The starting design is a 93-residue minibinder that lays two helices and their connecting loop against an HNH endonuclease from Mycobacteriaceae. Nothing here is measured in a lab: every structure and every effect is a computed prediction.

Target: MIRREQQGRQELRKAQRTAAAEIASERGSYRPPRRNACRERSWESAADDANTVRLENRTWHLGKHLTEFVINAQVLTAEGWRTIEYVDCCHGSCHHHPQNGADPRHIARLDAIQDVTEAFRLAQDLMYERLRIIRR

Starting design: RDLRRELERRLREFQDIHKEMERDLASDDFDDDDFDEELLLLLSEFGRERAELNRVVGRILRGDSGSYREYRRLYRELQGLVRRFERWRERRR

The two are predicted to dock like this:
Amino acid sequence: MIRREQQGRQELRKAQRTAAAEIASERGSYRPPRRNACRERSWESAADDANTVRLENRTWHLGKHLTEFVINAQVLTAEGWRTIEYVDCCHGSCHHHPQNGADPRHIARLDAIQDVTEAFRLAQDLMYERLRIIRR
Amino acid sequence: RDLRRELERRLREFQDIHKEMERDLASDDFDDDDFDEELLLLLSEFGRERAELNRVVGRILRGDSGSYREYRRLYRELQGLVRRFERWRERRR
Repeated sequence: MIRREQQGRQELRKAQRTAAAEIASERGSYRPPRRNACRERSWESAADDANTVRLENRTWHLGKHLTEFVINAQVLTAEGWRTIEYVDCCHGSCHHHPQNGADPRHIARLDAIQDVTEAFRLAQDLMYERLRIIRR
Repeated sequence: RDLRRELERRLREFQDIHKEMERDLASDDFDDDDFDEELLLLLSEFGRERAELNRVVGRILRGDSGSYREYRRLYRELQGLVRRFERWRERRR
């Protein structure tokens, strides 16, 4: 005979397994090479007319292949530019890290190096939309 | 009304082109350092001019019709930079 407490624990464990399976399905097998083996590029994109909000883009390449990127949404403070949100690639997935420190949100699954370029396009679109919202 | 929509449409068009420049700089078809430097310089120049156009359009939409001359100059300059980007793309294979 199953007690109410056992039923509650079973329901919780089931929900936890479902959440873990969803997270695992978001992660692909791609792992980038070490950054120090890659050529890095960096540039900024102003988002407002006063140049107080911007994107900072960092990309890494091995040969002609894009291997990794970071896109930082930044605001200008008295101490200089401060990153408030960003997108990066880790553990076979590209994630958006929101300003409030909430859990990262999935953007793209990375199974092979060829997936990184499309992930960059998706991340770029997301971050330009984030800047529009941050400005307002 | 039609002016606001048209100016905003043109700003969006230039933003889209700027995003294409960034995508090309990040692409995996890229293995010539001279093309890297040319695109990076073009991206920097286009971004600066686009930011200035945003400022001028803002003034026009707030009623400063005296800024329309500066708008036209910047628009033409940005169109020229778009043509340079298109030529750069044609040379890249």

The binder's first helix runs along a target helix bearing F120, Q124 and Y128, and also reaches the target strand bearing R41, W43 and S45. Its second helix meets that same strand. Each variant is compared with the parent sequence, the best design up to that point.

## Positions 22 and 43

Q: In the binder, E22 hydrogen-bonds to target W43, S45, Q124 and Y128, and L43 rests on target W43. Is this binder improved by E to K at position 22 and L to V at position 43?

A: It appears not; predicted binding worsens sharply. No reliable pose emerges. Lysine probably cannot replace glutamate as a hydrogen-bond acceptor, though the shorter valine may also contribute.

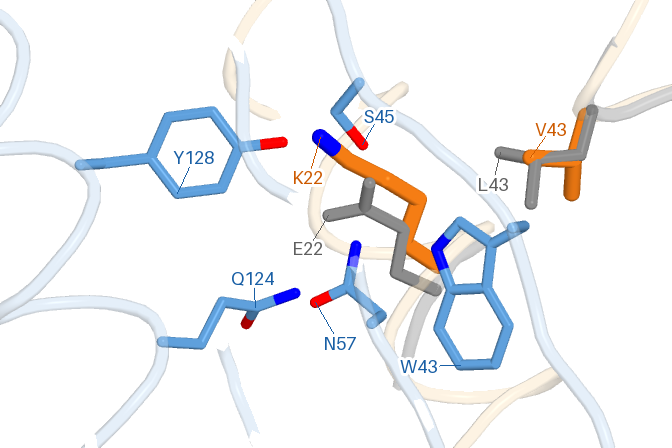
E22K and L43V laid onto the parent's pose near target W43, Q124 and Y128, with old side chains gray, new ones orange and target residues blue. Here and below, any dashes link polar atoms that lie close in one sampled model; the description keeps to bonds found in a majority of the models.

## Positions 26 and 40

Q: Binder A26 sits against target F120, while L40 only grazes target W43. Do A to V at position 26 and L to F at position 40 weaken or strengthen binding?

A: They strengthen it greatly in the prediction, and both are carried forward. V26 reaches target L66 as well as F120, and F40 lies against target R41 and W43. Both larger side chains plausibly fill nonpolar space. Binder E37 also gains a salt bridge to target R41.

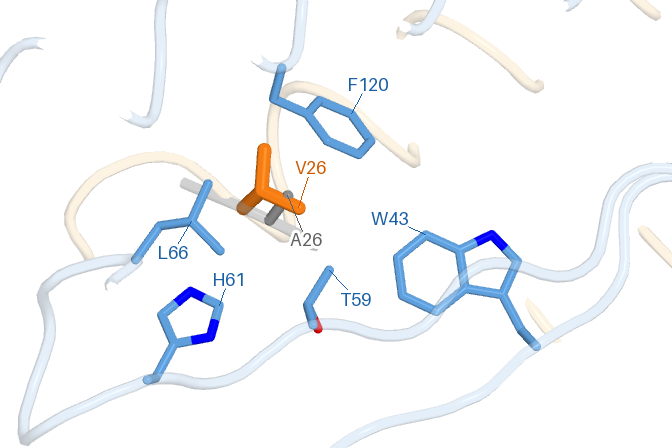
A26V beside target W43, L66 and F120.

## Positions 12 and 15

Q: Binder R12 has no lasting target contact, and Q15 leans on target Y128. Do R to E at position 12 and Q to M at position 15 improve complementarity?

A: Yes, predicted binding improves, and this becomes the parent sequence. E12 forms salt bridges with target R132 and R135, M15 lies on target Y128 and R132, and binder D16 now pairs with R132 too. An acid likely suits these arginines, while methionine can cover the neighboring ring.

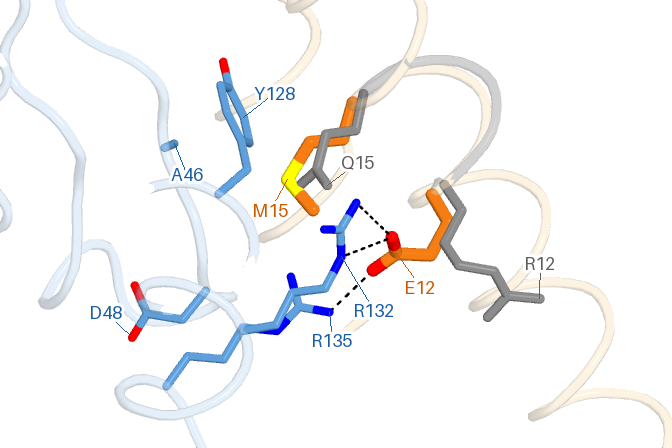
R12E and Q15M near target Y128, R132 and R135.

## Positions 26 and 62

Q: Binder V26 nestles against target L66 and F120; R62 makes no consistent contact. Do V to E at position 26 and R to Y at position 62 make a better binder?

A: It appears not; predicted binding falls steeply, with no dependable pose. Burying a charge against leucine and phenylalanine is the likelier cause, although the tyrosine is not tested alone.

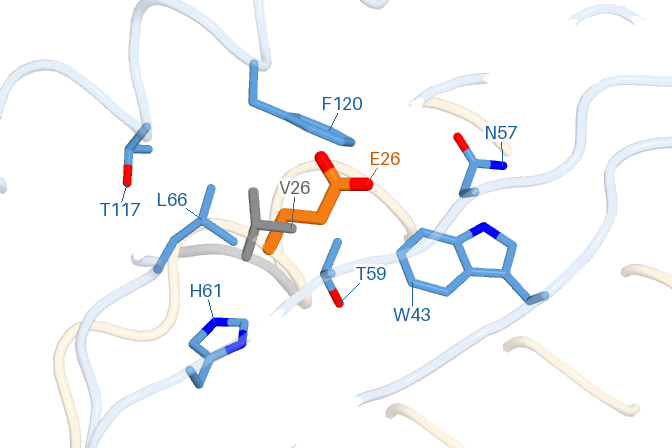
V26E laid onto the parent's pose near target L66 and F120.

## Positions 26 and 36

Q: Binder V26 touches target L66 and F120, and D36 forms salt bridges with target R39 and R41. Do V to Q at position 26 and D to Y at position 36 weaken or strengthen binding?

A: They are predicted to weaken it greatly, and the binder cannot be placed with confidence. Glutamine may be too polar or too long for the valine's niche, and tyrosine removes a charge partner for the arginines. Either could matter.

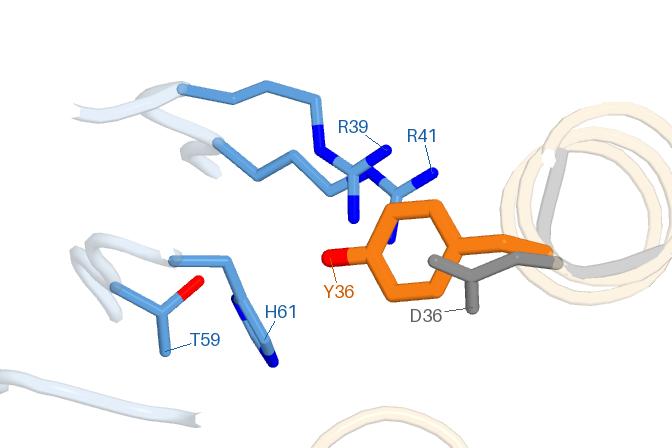
D36Y laid onto the parent's pose near target R39, R41 and H61.

## Positions 19 and 55

Q: Binder K19 lies along target Q124, D125 and Y128, with a backbone hydrogen bond to Q124 and a salt bridge to D125. Binder R55 touches target N51. Do K to R at position 19 and R to I at position 55 improve the fit?

A: No, modelled binding worsens. I55 still touches N51, and R19 keeps D125 and Y128 but loses Q124. Binder E12, M15 and D16 all let go of target R132, suggesting that arginine's broader tip unsettles this end of the helix.

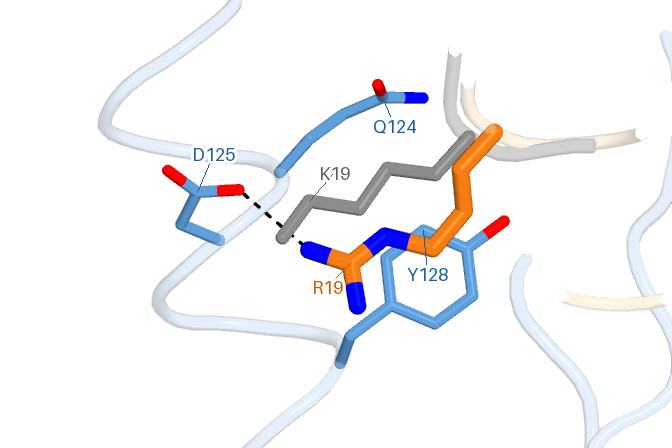
K19R beside target Q124, D125 and Y128.

## Positions 37 and 50

Q: Binder E37 pairs with target R41, and R50 hydrogen-bonds to target S45 and the backbone of A46. Is the binder improved by E to K at position 37 and R to A at position 50?

A: It appears not; predicted binding is much worse. Neither new residue holds a target contact. Lysine is presumably unwelcome beside an arginine, and alanine has no side chain long or polar enough to bond to the strand.

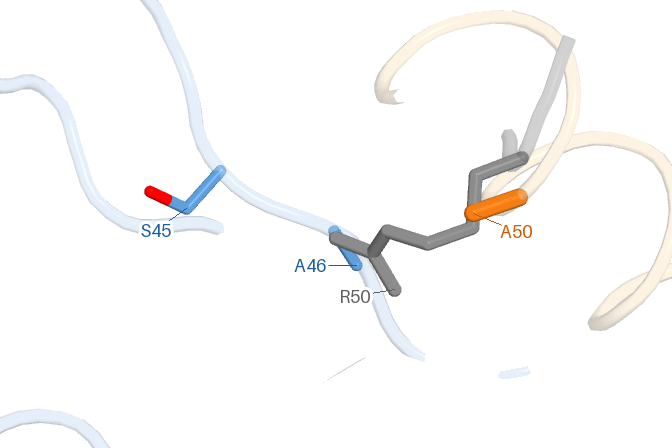
R50A near target S45 and A46.

## Positions 15 and 19

Q: Binder M15 covers target Y128 and R132, and K19 meets target Q124, D125 and Y128. Do M to E at position 15 and K to R at position 19 weaken or strengthen binding?

A: They weaken it markedly in the model. E15 merely brushes target R135, R19 again loses Q124, and the salt bridges from binder E12 and D16 disappear. Despite the nearby arginines, position 15 seems to need nonpolar surface more than charge.

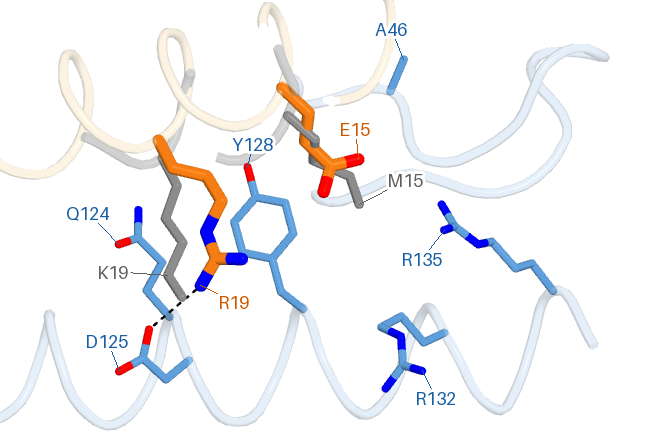
M15E and K19R near target Q124, D125, Y128, R132 and R135.

## Positions 15 and 55

Q: With binder M15 on target Y128 and R132, and R55 on target N51, do M to E at position 15 and R to V at position 55 improve complementarity?

A: No, predicted binding worsens greatly. The pose shifts: E15 keeps only Y128, and V55 skims target D49. Binder E12 and D16 lose their salt bridges even with K19 intact, which casts suspicion on the glutamate shared with the previous variant.

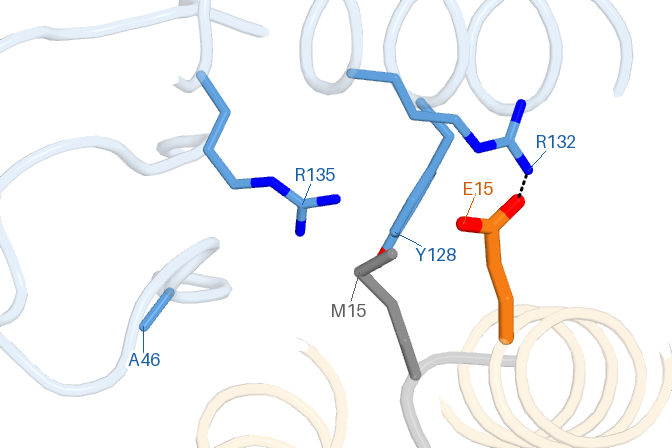
M15E near target Y128, R132 and R135.

## Positions 15 and 26

Q: Binder M15 contacts target Y128 and R132, while V26 contacts target L66 and F120. Is the binder improved by M to Q at position 15 and V to A at position 26?

A: It appears not; computed binding drops a long way. With these starting residues restored, Q15 misses R132 and A26 misses L66. Binder E12 is still present but loses its salt bridges, so those pairs may depend on good packing along the helix.

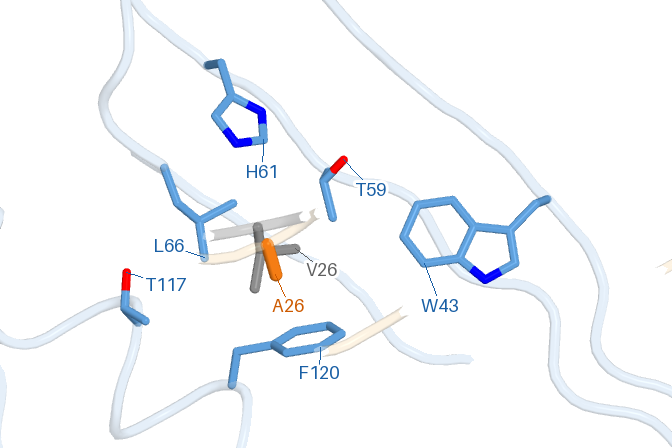
V26A beside target L66 and F120.

## Positions 12 and 43

Q: Binder E12 bridges target R132 and R135, and L43 rests on target W43. Do E to D at position 12 and L to A at position 43 weaken or strengthen binding?

A: They weaken it, by prediction. Neither shortened side chain stays in touch with the target. Aspartate keeps the charge but apparently lacks the reach, and alanine likely leaves part of the tryptophan uncovered.

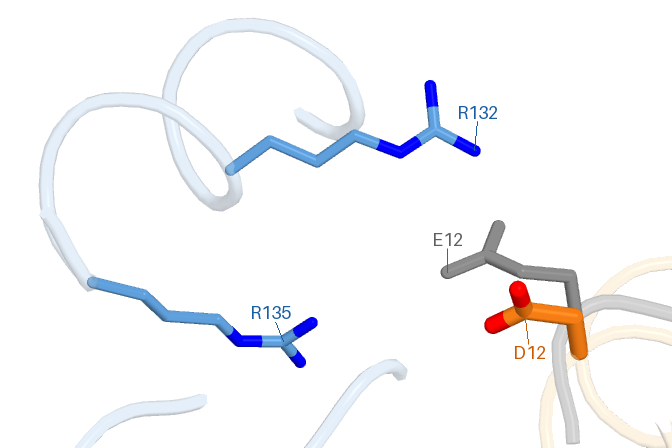
E12D near target R132 and R135.

## Positions 36 and 62

Q: Binder D36 pairs with target R39 and R41, while R62 has no regular partner. Do D to E at position 36 and R to Q at position 62 improve the fit?

A: No, predicted binding is essentially unchanged, and the parent sequence stays. E36 keeps the salt bridges and leans on R41; Q62 remains out of contact. The flexible arginines can probably accommodate either acid.

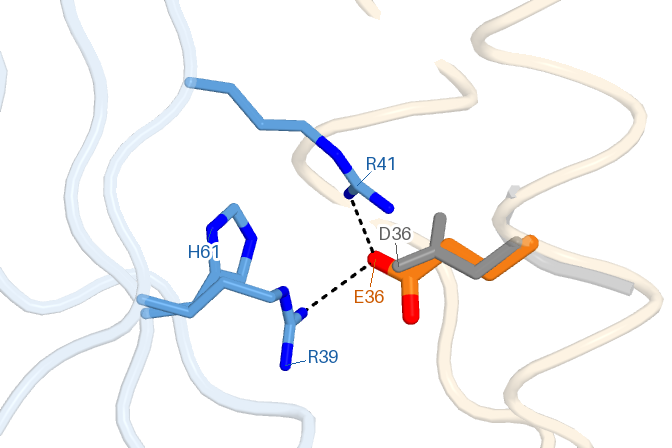
D36E beside target R39, R41 and H61.

## Positions 19 and 25

Q: Binder K19 lies against target Q124, D125 and Y128, and L25 against target R41 and W43. Do K to R at position 19 and L to N at position 25 make a better binder?

A: It appears not; predicted binding is far poorer, and no trustworthy pose is found. Earlier variants with R19 still find a pose, so placing polar asparagine against the tryptophan plausibly adds to the damage.

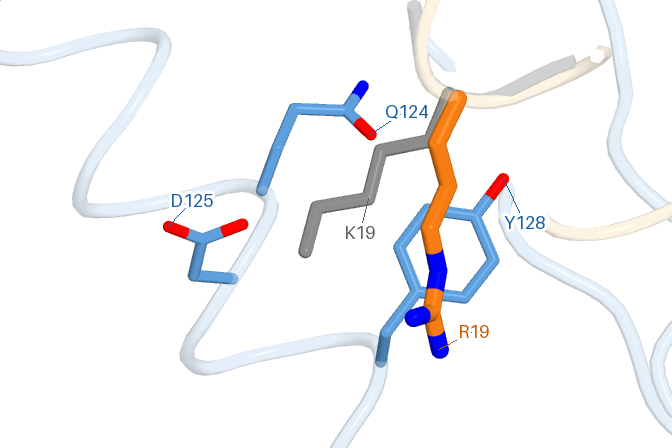
K19R near target Q124, D125 and Y128.

## Positions 18 and 36

Q: Binder H18 touches and hydrogen-bonds to target S45, and D36 pairs with target R39 and R41. Do H to Q at position 18 and D to R at position 36 weaken or strengthen binding?

A: They strengthen predicted binding, and both enter the parent sequence. Q18 stays on S45 and hydrogen-bonds to the backbone of target E44. R36 lies against target R41 and H61 and bonds to the backbone of target K64. Its charge sits close to R41's, but binder D33 now pairs with R41, perhaps offsetting the repulsion. Either mutation could account for the gain.

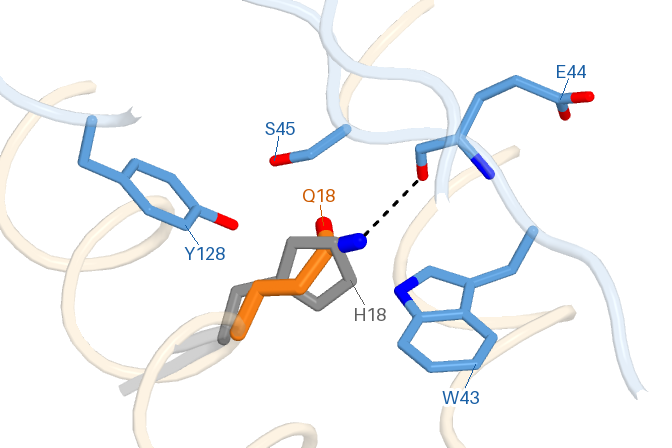
H18Q beside target W43, E44 and S45.

## Positions 37 and 54

Q: Binder E37 now bridges target R39 and R41, and N54 touches target D48. Do E to Q at position 37 and N to K at position 54 improve complementarity?

A: No, predicted binding worsens drastically, leaving no credible pose. Lysine near an aspartate looks reasonable, so the lost charge at 37 is the more natural suspect, especially with binder R36 next door. The two effects are not separated.

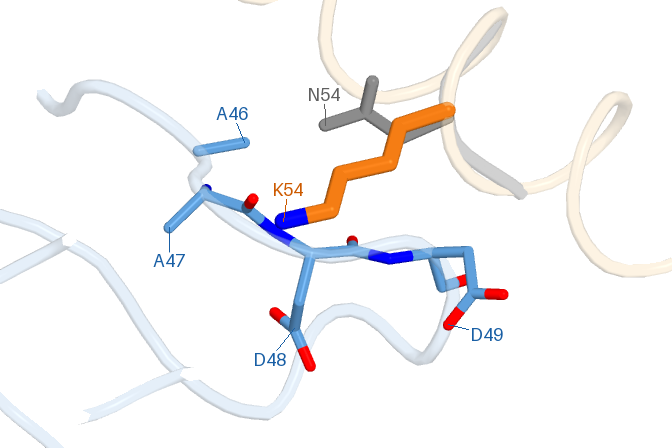
N54K laid onto the parent's pose near target D48 and D49.

## Positions 22 and 30

Q: Binder E22 touches target W43 and Y128 and hydrogen-bonds to both and to Q124; F30 just brushes target K64. Is the binder improved by E to L at position 22 and F to Q at position 30?

A: It appears not; predicted binding is far worse. Q30 remains marginal, while L22 lies against W43 and Q124 without the hydrogen bonds. As the lysine variant also suggests, this site seems to need an acceptor despite its aromatic walls.

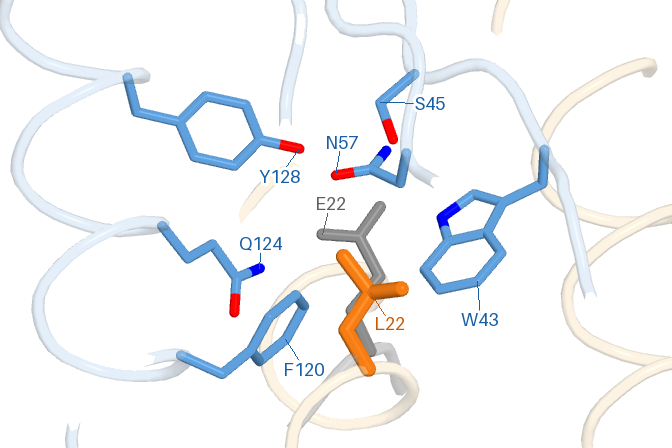
E22L among target W43, Q124 and Y128.

## What this target wants

The best design carries R12E, Q15M, H18Q, A26V, D36R and L40F. Its interface is confidently modelled, and it is predicted to bind far better than the start.

Final design: RDLRRELERRLEEFMDIQKEMERDLVSDDFDDDDFREELFLLLSEFGRERAELNRVVGRILRGDSGSYREYRRLYRELQGLVRRFERWRERRR

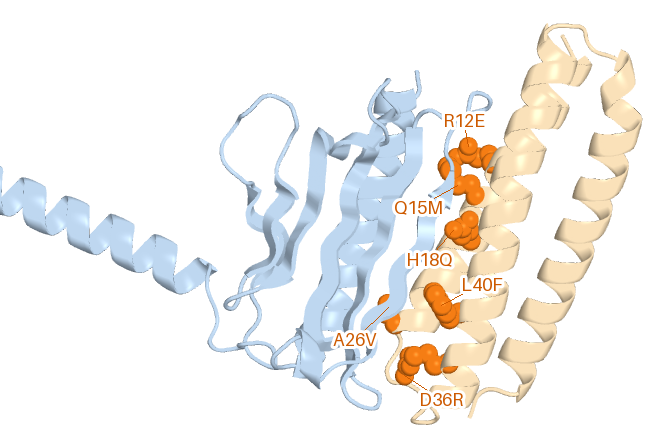
The whole final complex, with the target pale blue, the binder pale orange and side chains that differ from the start as orange spheres.

The predictions favor a polar anchor surrounded by nonpolar packing. Binder E22 bonds to target W43, Q124 and Y128, while L25, F40 and L43 cover W43, V26 meets target L66 and F120, and M15 covers Y128. Along the target helix, they favor lysine at binder position 19, facing Q124 and D125.

Around this center, they favor acids facing the target's arginines: binder E12 and D16 by R132, with E12 also reaching R135, and D33 and E37 by R39 and R41. Binder Q18, R36 and R50 offer long polar side chains that bond to the target's backbone, though position 36 also accepts either acid.

Since the mutations come in pairs, individual preferences are inferences. With that caution, the predictions argue against polar residues at binder positions 15, 25 and 26, arginine at 19, removing the acid at 22 or 37, and shortening the side chains at 12, 26, 43 or 50.